The surface this antibody covers is mostly one stretch of loop, where a proline and a leucine offer a small nonpolar patch next to a pair of arginines. Beyond it, lysines on a strand and a helix add more positive charge. The target is a DUF4222 domain-containing protein from Enterobacteriaceae, and the binder is an Fv made of VH and VL chains. All structures here are predictions, and the effect of each edit on binding is computed from them rather than measured.

Target sequence: MINVTGCQIHDGGTRRVWFFNDNSQVVELMNVPLRQRLKFYNASNNTIRTKDVQAEMKRAIERFKKLRGIK

Starting design: VH: QITLKESGPTLVKPTQTLTLTCTVSGFSLTSSDIHWIRQPPGKALEWLGVIYYNDNKYYNAAFMSRLTITKDNSKNQVVLTMNNMDPVDTATYYCARSTEDVSAFAYWGQGTLVTVSS VL: DIQMTQSPSSLSASVGDRVTITCKASQDIDQFLAWYQQKPGKAPKLLIYDADDRFTGVPDRFSGSGYGTDFTFTISSLQPEDIATYFCQQSESDPYTFGQGTKLEIK

Structure prediction before any mutation:
């Protein structure tokens, strides 16, 4: 099961990076006109284009947000 | 049910300031982002700008010198102000809501046609 | 700004036909591509977001595909109510930009 292990705010608050237990990452753009723009990367820093994997990663982020009271 | 509705004058003279109001219901402006988008007759849509849930604003650079977006959360209203109107600004003006789950303009108002002429 | 170029600009097809519209971005937009349907005098209606995700309530005859710069929108079996203009829209980079549209007519 893929789970979030943490997140960090980068570049003066313009990006939030979500880290996963398999060393994959999701980069969230924070200060853009449409929020929640997510880019998905595997452990080798290559783009994940598989929508089922992206959906699993999104669900892991939402579980983590609920646990920690994060918006 | 989620609704957005644009209101304001439909005829504006060149050099005048346009003020349009987007009235929303079915959701809170304190957790939502509202965009303004226009469509000149027979042409592509143009994104104008956004006001965030937290009052941060982002404007299309082509319009930022004369565009202001404000809101009143308690009145469920978002206001577009565009200075120095010109006949080329004749368009249907829409407000639209994006959601956190859908990175697109999921909900639109009906639009209001604004004609700029002498 | 990222330019969005649609093909074709217009097309005619019969009920039941498979219809394909393409959209090309002037630079890599990842999966940040949406498709809208717009009928005359009406606001656009979101059909597809993130290149291939159907919005709630959108019939499954509407689909999208693509990644990077080349995107495709498909109506698997054209219905009479699908007469409209269809637009793509990128949300990779501000300002967000729209294609010029494809006018779809039914014979």
């Amino acid at each position: 099961m893929i789970n979030v292990t943490g997140c960090q705010i980068h570049d003066g608050g313009t990006r939030r990076v979500w880290f996963f237990n398999d060393n994959s990452q999701v980069v969230e753009l924070m200060n853009v006109p449409l929020r929640q723009r997510l880019k998905f990367y595997n452990a080798s820093n290559n783009t994940i284009r598989t929508k089922d994997v992206q959906a699993e990663m999104k669900r892991a982020i939402e579980r983590f947000k609920k646990l920690r009271g994060i918006k | 049910q989620i609704t957005l509705k644009e209101s304001g004058p439909t005829l504006v003279k060149p050099t005048q300031t346009l003020t349009l109001t987007c009235t929303v219901s079915g959701f809170s402006l304190t957790s939502s982002d509202i965009h303004w988008i226009r469509q000149p007759p027979g042409k592509a849509l143009e994104w104008l700008g956004v006001i965030y849930y937290n009052d941060n604003k982002y404007y299309n650079a082509a319009f930022m010198s004369r565009l202001t977006i404000t809101k009143d959360n308690s009145k469920n209203q978002v206001v577009l102000t565009m200075n120095n109107m010109d006949p080329v600004d004749t368009a249907t003006y829409y407000c639209a809501r994006s959601t956190e789950d859908v990175s697109a303009f999921a909900y639109w108002g009906q639009g209001t046609l604004v004609t700029v002429s002498s | 700004d990222i330019q969005m170029t649609q093909s074709p600009s217009s097309l005619s097809a019969s009920v039941g036909d498979r219809v394909t519209i393409t959209c090309k971005a002037s630079q890599d937009i990842d999966q940040f591509l949406a498709w809208y349907q717009q009928k005359p005098g009406k606001a656009p209606k979101l059909l597809i977001y993130d290149a291939d995700d159907r919005f709630t309530g959108v019939p499954d005859r509407f689909s999208g595909s693509g990644y990077g710069t080349d995107f495709t929108f498909t109506i698997s079996s054209l219905q009479p109510e699908d007469i409209a203009t269809y637009f793509c829209q990128q949300s990779e980079s501000d300002p967000y930009t729209f294609g010029q549209g494809t006018k779809l007519e039914i014979k």

Numbering runs sequentially along each chain, without an antibody scheme. Binder residues carry a VH or VL label, and unlabelled residues belong to the target.

At the start, VH H35, VH Y52, VH Y58 and VL Y96 are among the residues gathered around P33. VH D33 and VH E100 form salt bridges with R35, while acidic VL residues pair with K39 and K51. Each trial makes one edit to the working design, meaning the best so far, and is compared against it.

Trial 1 makes the edit VH Y52W, in CDR-H2, and ranks better. The tyrosine lies against V32, P33 and R35 and hydrogen bonds to the V32 backbone. Tryptophan stays against P33 and R35 but bonds to the backbone of P33 instead, so its larger ring may fit this turn better. Elsewhere, R37 gains a hydrogen bond with VH S103 and a salt bridge with VL D50, while losing its bond to the VL S91 backbone. The edit joins the working design.

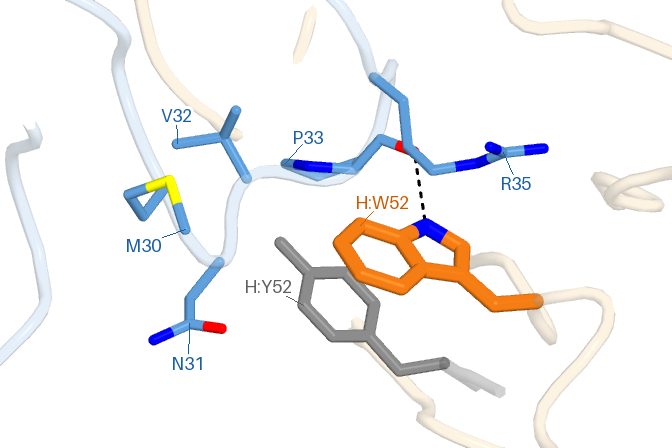
VH Y52W, with the old side chain in gray, the new one in orange, and target residues including V32, P33 and R35 in blue. Here and below, any dashes link polar atoms that lie close in one sampled model; the description keeps to bonds found in a majority of the models.

Trial 2, VH W52D at the same position, is predicted to bind far more weakly. Aspartate makes no lasting contact with the target, giving up both the packing on P33 and R35 and the backbone hydrogen bond. An acid near an arginine can look attractive, but this short side chain probably cannot fill the space the ring occupies. Tryptophan stays.

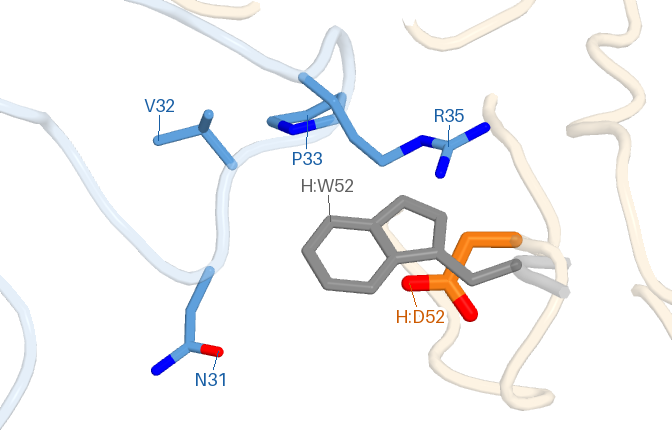
VH W52D beside target residues N31, V32, P33 and R35.

In trial 3, VL D94K in CDR-L3 ranks far worse and is dropped. The aspartate rests against P33, whereas the lysine variant cannot be placed reliably on the target, so its contacts are unknown. A longer, positive side chain plausibly sits poorly against a surface already rich in positive charge.

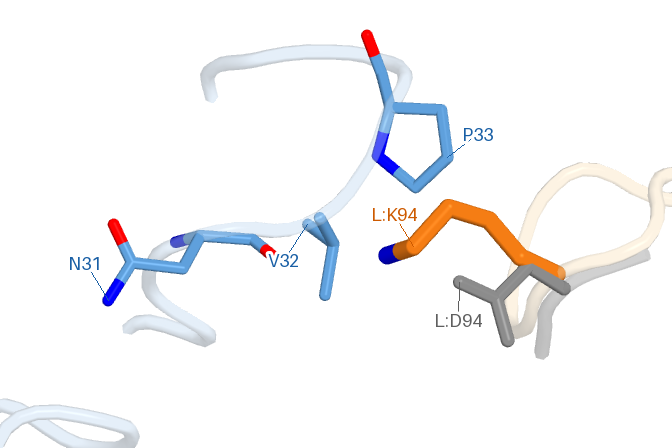
VL D94K, laid onto the earlier design's pose, with target residues N31, V32 and P33.

Trial 4 introduces VL D53T in CDR-L2, which is predicted to be tolerated, with little change in rank. A salt bridge to K51 gives way to a glancing contact. Nearby VL D52 also pairs with that lysine, which may explain why this bridge is dispensable. With nothing gained, the working design keeps its aspartate.

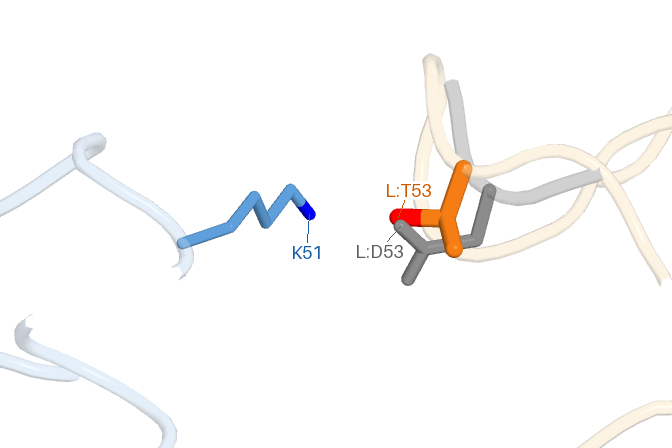
VL D53T next to target residue K51.

With VH D33E in CDR-H1, trial 5 outperforms the working design in silico. Both acids form a salt bridge with R35, but glutamate is longer by one methylene group and may meet the arginine in a more comfortable geometry. VH Y58 also gains contact with V32, and VH E100 gains a hydrogen bond to Q36, although it now sits near the like charge of E62. The edit is carried forward.

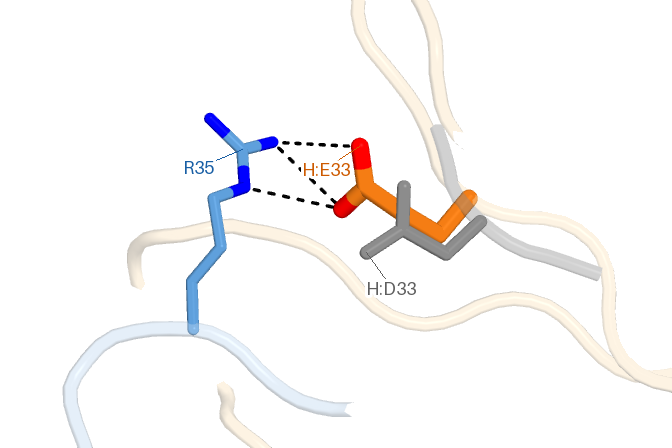
VH D33E with target residue R35.

Trial 6 is VL Y96L, in CDR-L3, and it is predicted to bind more tightly. Tyrosine touches P33 and L34 and hydrogen bonds to the L34 backbone, while leucine keeps only the P33 contact. However, VH S103 and VL S91 now settle against L34, and VH Y58 bonds to the M30 backbone. The smaller side chain may let the target loop seat better among its neighbours. Leucine enters the working design.

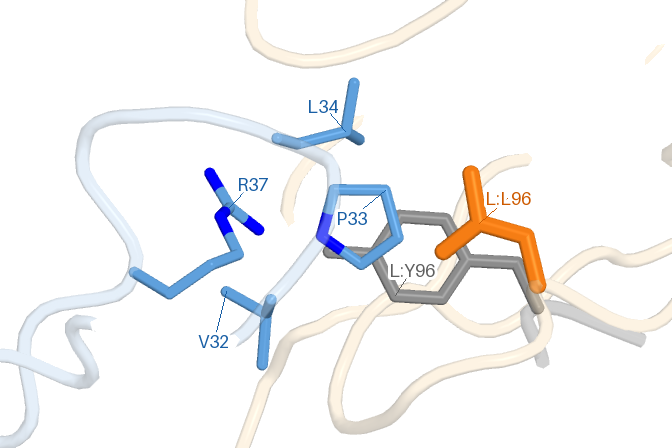
VL Y96L among target residues V32, P33, L34 and R37.

For trial 7, the edit VL Q31E in CDR-L1 is predicted to be highly damaging. Glutamine hydrogen bonds to Q54 on a target helix, but glutamate only grazes Q54 and F40. The two side chains are almost the same shape, which suggests that the site prefers a neutral amide, able to donate a hydrogen bond as well as accept one. Glutamine is retained.

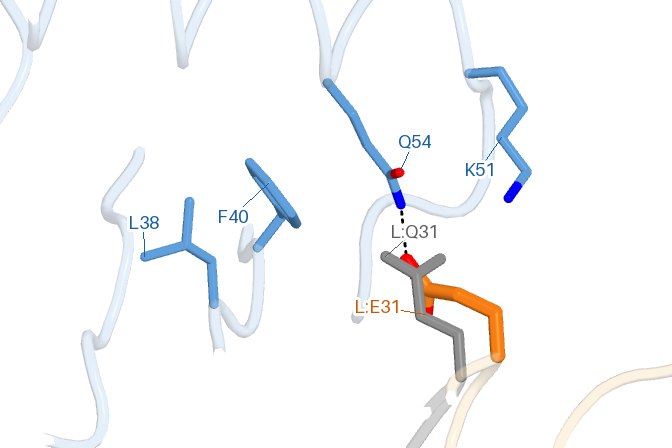
VL Q31E near target residues L38, F40, K51 and Q54.

Trial 8 tests VL D50W in CDR-L2 and underperforms in silico by a wide margin. The hydrogen bond from this residue's backbone to K51 survives, but the salt bridge to R37 is gone, and VH S103 and VL S91 come away from L34. Lost charge and added bulk could both contribute. The edit is discarded.

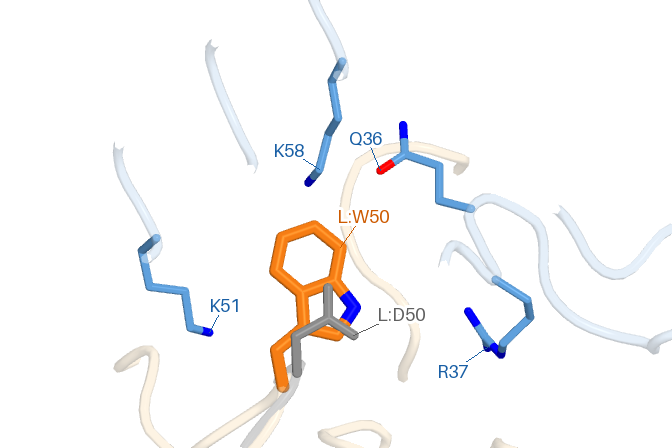
VL D50W with target residues Q36, R37, K51 and K58.

In trial 9, VH Y58M in CDR-H2 ranks far worse. Methionine still lies along N31, V32 and P33, though without the tyrosine's hydrogen bond to the M30 backbone. VH W52 also loses its bond to P33, and VH E100 its bond to Q36. One reading is that a flat, rigid ring supports the surrounding interface in a way a flexible chain cannot. Tyrosine remains.

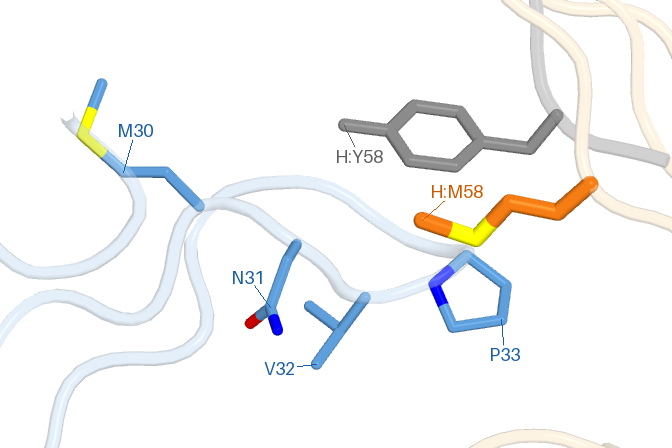
VH Y58M alongside target residues M30, N31, V32 and P33.

Trial 10 brings VH E100Y to CDR-H3 and ranks about level with the working design. Glutamate pairs with R35 and bonds to Q36, but lies close to the negative E62. Tyrosine rests against these same residues, bonds to Q36 through its backbone, and hydrogen bonds to E62 and K65. The new contacts and relief from repulsion seem to balance the lost salt bridge. The edit is not adopted.

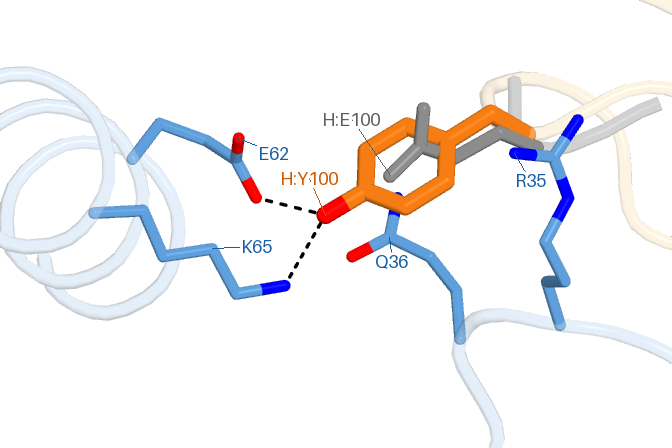
VH E100Y among target residues R35, Q36, E62 and K65.

Trial 11 applies VH W52D again, now alongside VH D33E + VL Y96L, and is predicted to be strongly damaging. As before, aspartate finds no stable partner where tryptophan covers P33 and R35. VH Y58 also loses its hold on M30 and V32. The intervening edits apparently do not reduce the need for the ring, so it stays.

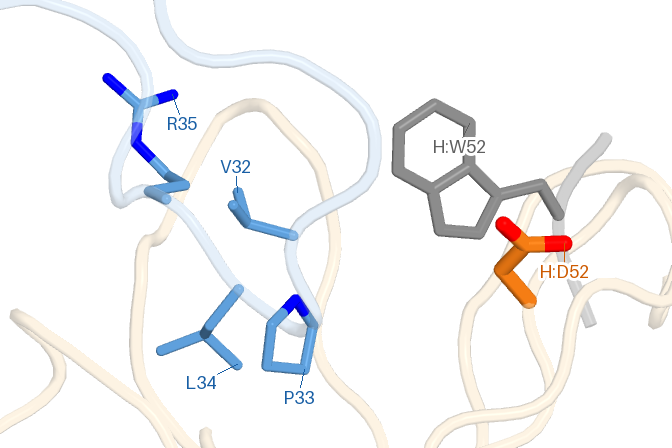
VH W52D with target residues V32, P33, L34 and R35.

The edit in trial 12, VH Y58W, is predicted to be tolerated, ranking about the same. Tryptophan keeps the P33 contact but gives up the packing on N31 and V32 and the bond to M30. Methionine preserves more of the tyrosine's contacts yet fares much worse, so aromatic character seems to matter more than those particular interactions. The working design is unchanged.

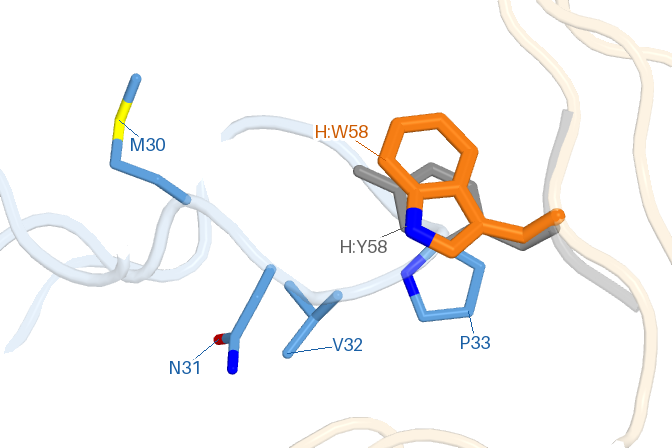
VH Y58W beside target residues M30, N31, V32 and P33.

Trial 13, VH Y58L, is predicted to bind much more weakly. Leucine touches only P33, and neighbouring VH V50 and VH W52 lose their contact with that proline as the tryptophan shifts toward N31 and V32. This fits the idea that a nonpolar side chain is not enough here, and that a ring helps organise CDR-H2 around P33. The edit is set aside.

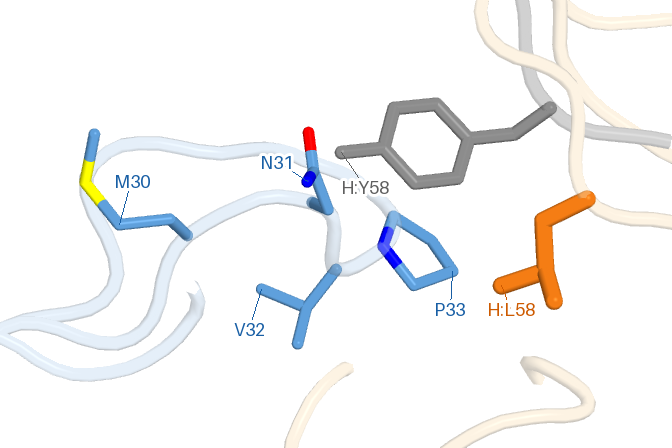
VH Y58L near target residues M30, N31, V32 and P33.

With VH S103Y in CDR-H3, trial 14 heavily underperforms in silico. Serine touches L34 and hydrogen bonds to R37 and the R35 backbone. Tyrosine spreads over L34, Q36 and R37 and bonds to the backbone from Q36 to L38. These contacts look richer and do not readily explain the result, though the extra bulk may disturb how the loop sits. Serine is kept.

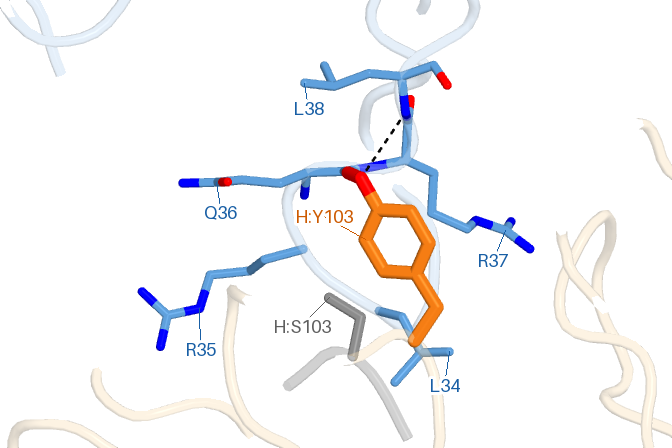
VH S103Y along target residues L34 through L38.

Trial 15 makes the edit VL D30E in CDR-L1 and ranks far worse. Glutamate keeps the aspartate's packing on K39 and adds a salt bridge to it. Meanwhile, VL F32 loses contact with L38, and VH Y58 with M30 and V32. The new pairing may come at the cost of fit elsewhere, but the size of the drop is hard to explain from contacts alone. Aspartate stays.

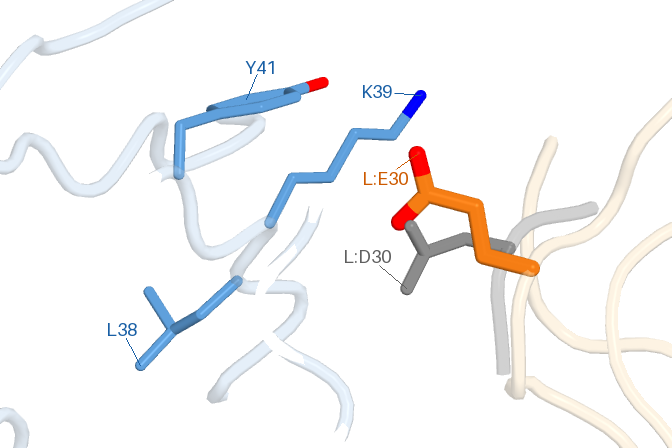
VL D30E with target residues L38, K39 and Y41.

In trial 16, VL S91G in CDR-L3 performs about the same in silico. Serine lies against L34 and hydrogen bonds to R37, whereas glycine only brushes them. VH H35 and VH S103 also lose their packing on L34, which suggests that these contacts have some slack. The edit is not carried forward.

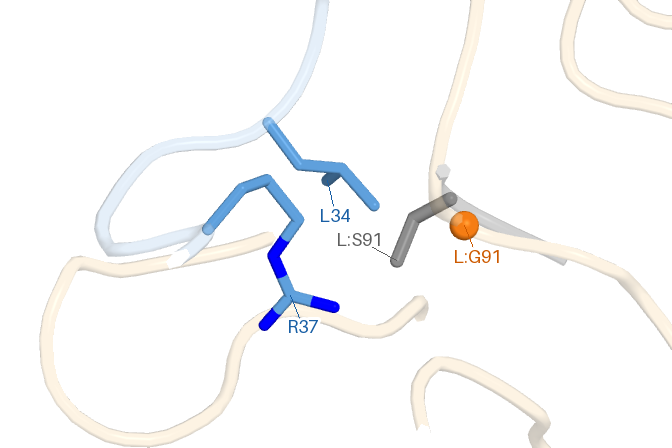
VL S91G next to target residues L34 and R37.

Trial 17 is VH W52Y, restoring the starting residue, and it is predicted to bind far more weakly. The backbone hydrogen bond moves from P33 back to V32, and the ring touches P33 but no longer R35. VH E33 loses its packing on that arginine too. Simply being aromatic appears insufficient at this position, where tryptophan's size and bonding geometry probably both help. The working design keeps tryptophan.

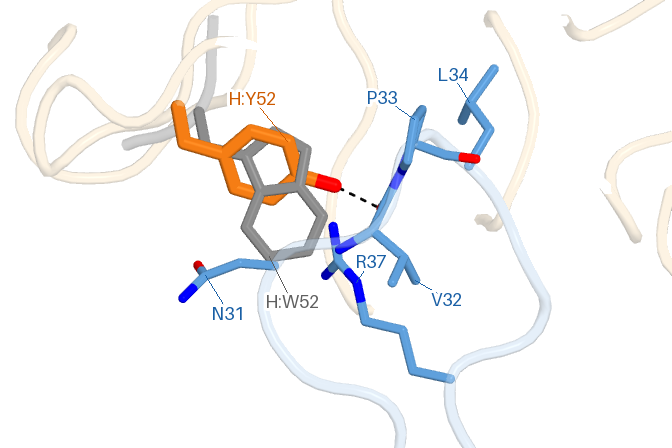
VH W52Y, with the old binder laid onto the new pose, near target residues N31, V32, P33, L34 and R37.

Trial 18 tests VL Q31D in CDR-L1, which ranks worse. Aspartate trades the hydrogen bond to Q54 for a salt bridge with K51, and VL D30 gains a bridge to K39. Both acids tried here lose the Q54 bond and rank lower, so the neutral amide seems more valuable than extra charge pairing. The edit is dropped.

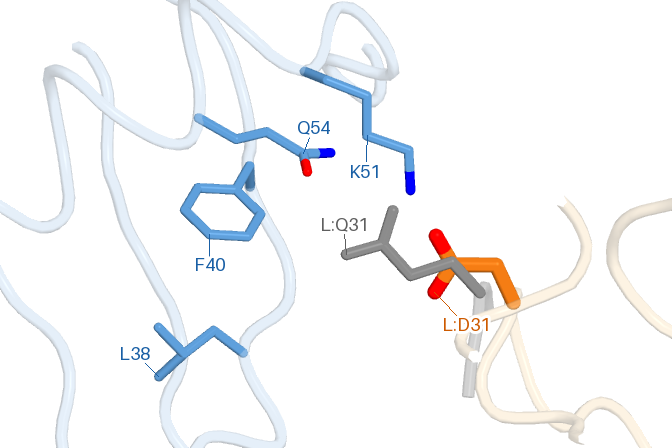
VL Q31D beside target residues L38, F40, K51 and Q54.

The best design overall is the one from trial 6, carrying VH D33E + VH Y52W + VL Y96L. It ranks far better than the start, and its interface is predicted with confidence.

Final design: VH: QITLKESGPTLVKPTQTLTLTCTVSGFSLTSSEIHWIRQPPGKALEWLGVIWYNDNKYYNAAFMSRLTITKDNSKNQVVLTMNNMDPVDTATYYCARSTEDVSAFAYWGQGTLVTVSS VL: DIQMTQSPSSLSASVGDRVTITCKASQDIDQFLAWYQQKPGKAPKLLIYDADDRFTGVPDRFSGSGYGTDFTFTISSLQPEDIATYFCQQSESDPLTFGQGTKLEIK

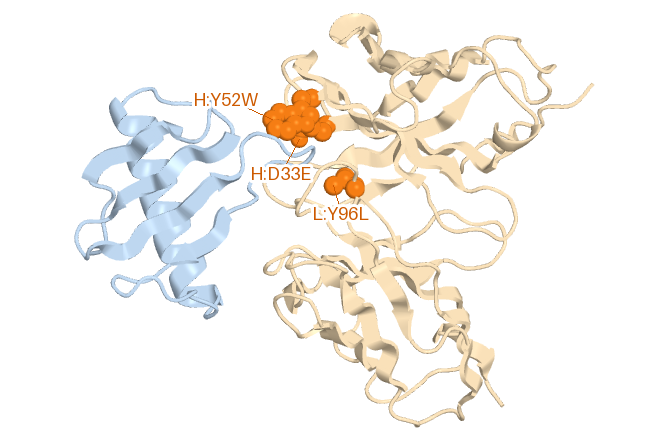
The whole final complex, with the target in pale blue, the binder in pale orange, and the side chains that differ from the start as orange spheres.

Against this target, the predictions favor a close aromatic fit around P33. That means tryptophan at VH 52, where it covers both P33 and R35, and tyrosine or tryptophan at VH 58. Smaller residues suit other positions along the same loop, with leucine preferred to tyrosine at VL 96, and serine to tyrosine at VH 103.

Around that core, they favor carefully placed polar groups: glutamate at VH 33 for R35, aspartate at VL 50 for R37, and neutral glutamine at VL 31 for Q54. Aspartate is also the better residue tried at VL 30 and VL 94. There is more freedom at VL 53, VL 91 and VH 100, each of which tolerates the one substitution tested.

The changes to avoid, by these predictions, are shrinking VH 52, removing the ring at VH 58, putting a bulky aromatic at VH 103 or VL 50, and placing lysine at VL 94. Nor does this positively charged surface reward every acid. New salt bridges at VL 30 and VL 31 accompany lower rankings, so each added contact needs weighing against what the rest of the interface gives up.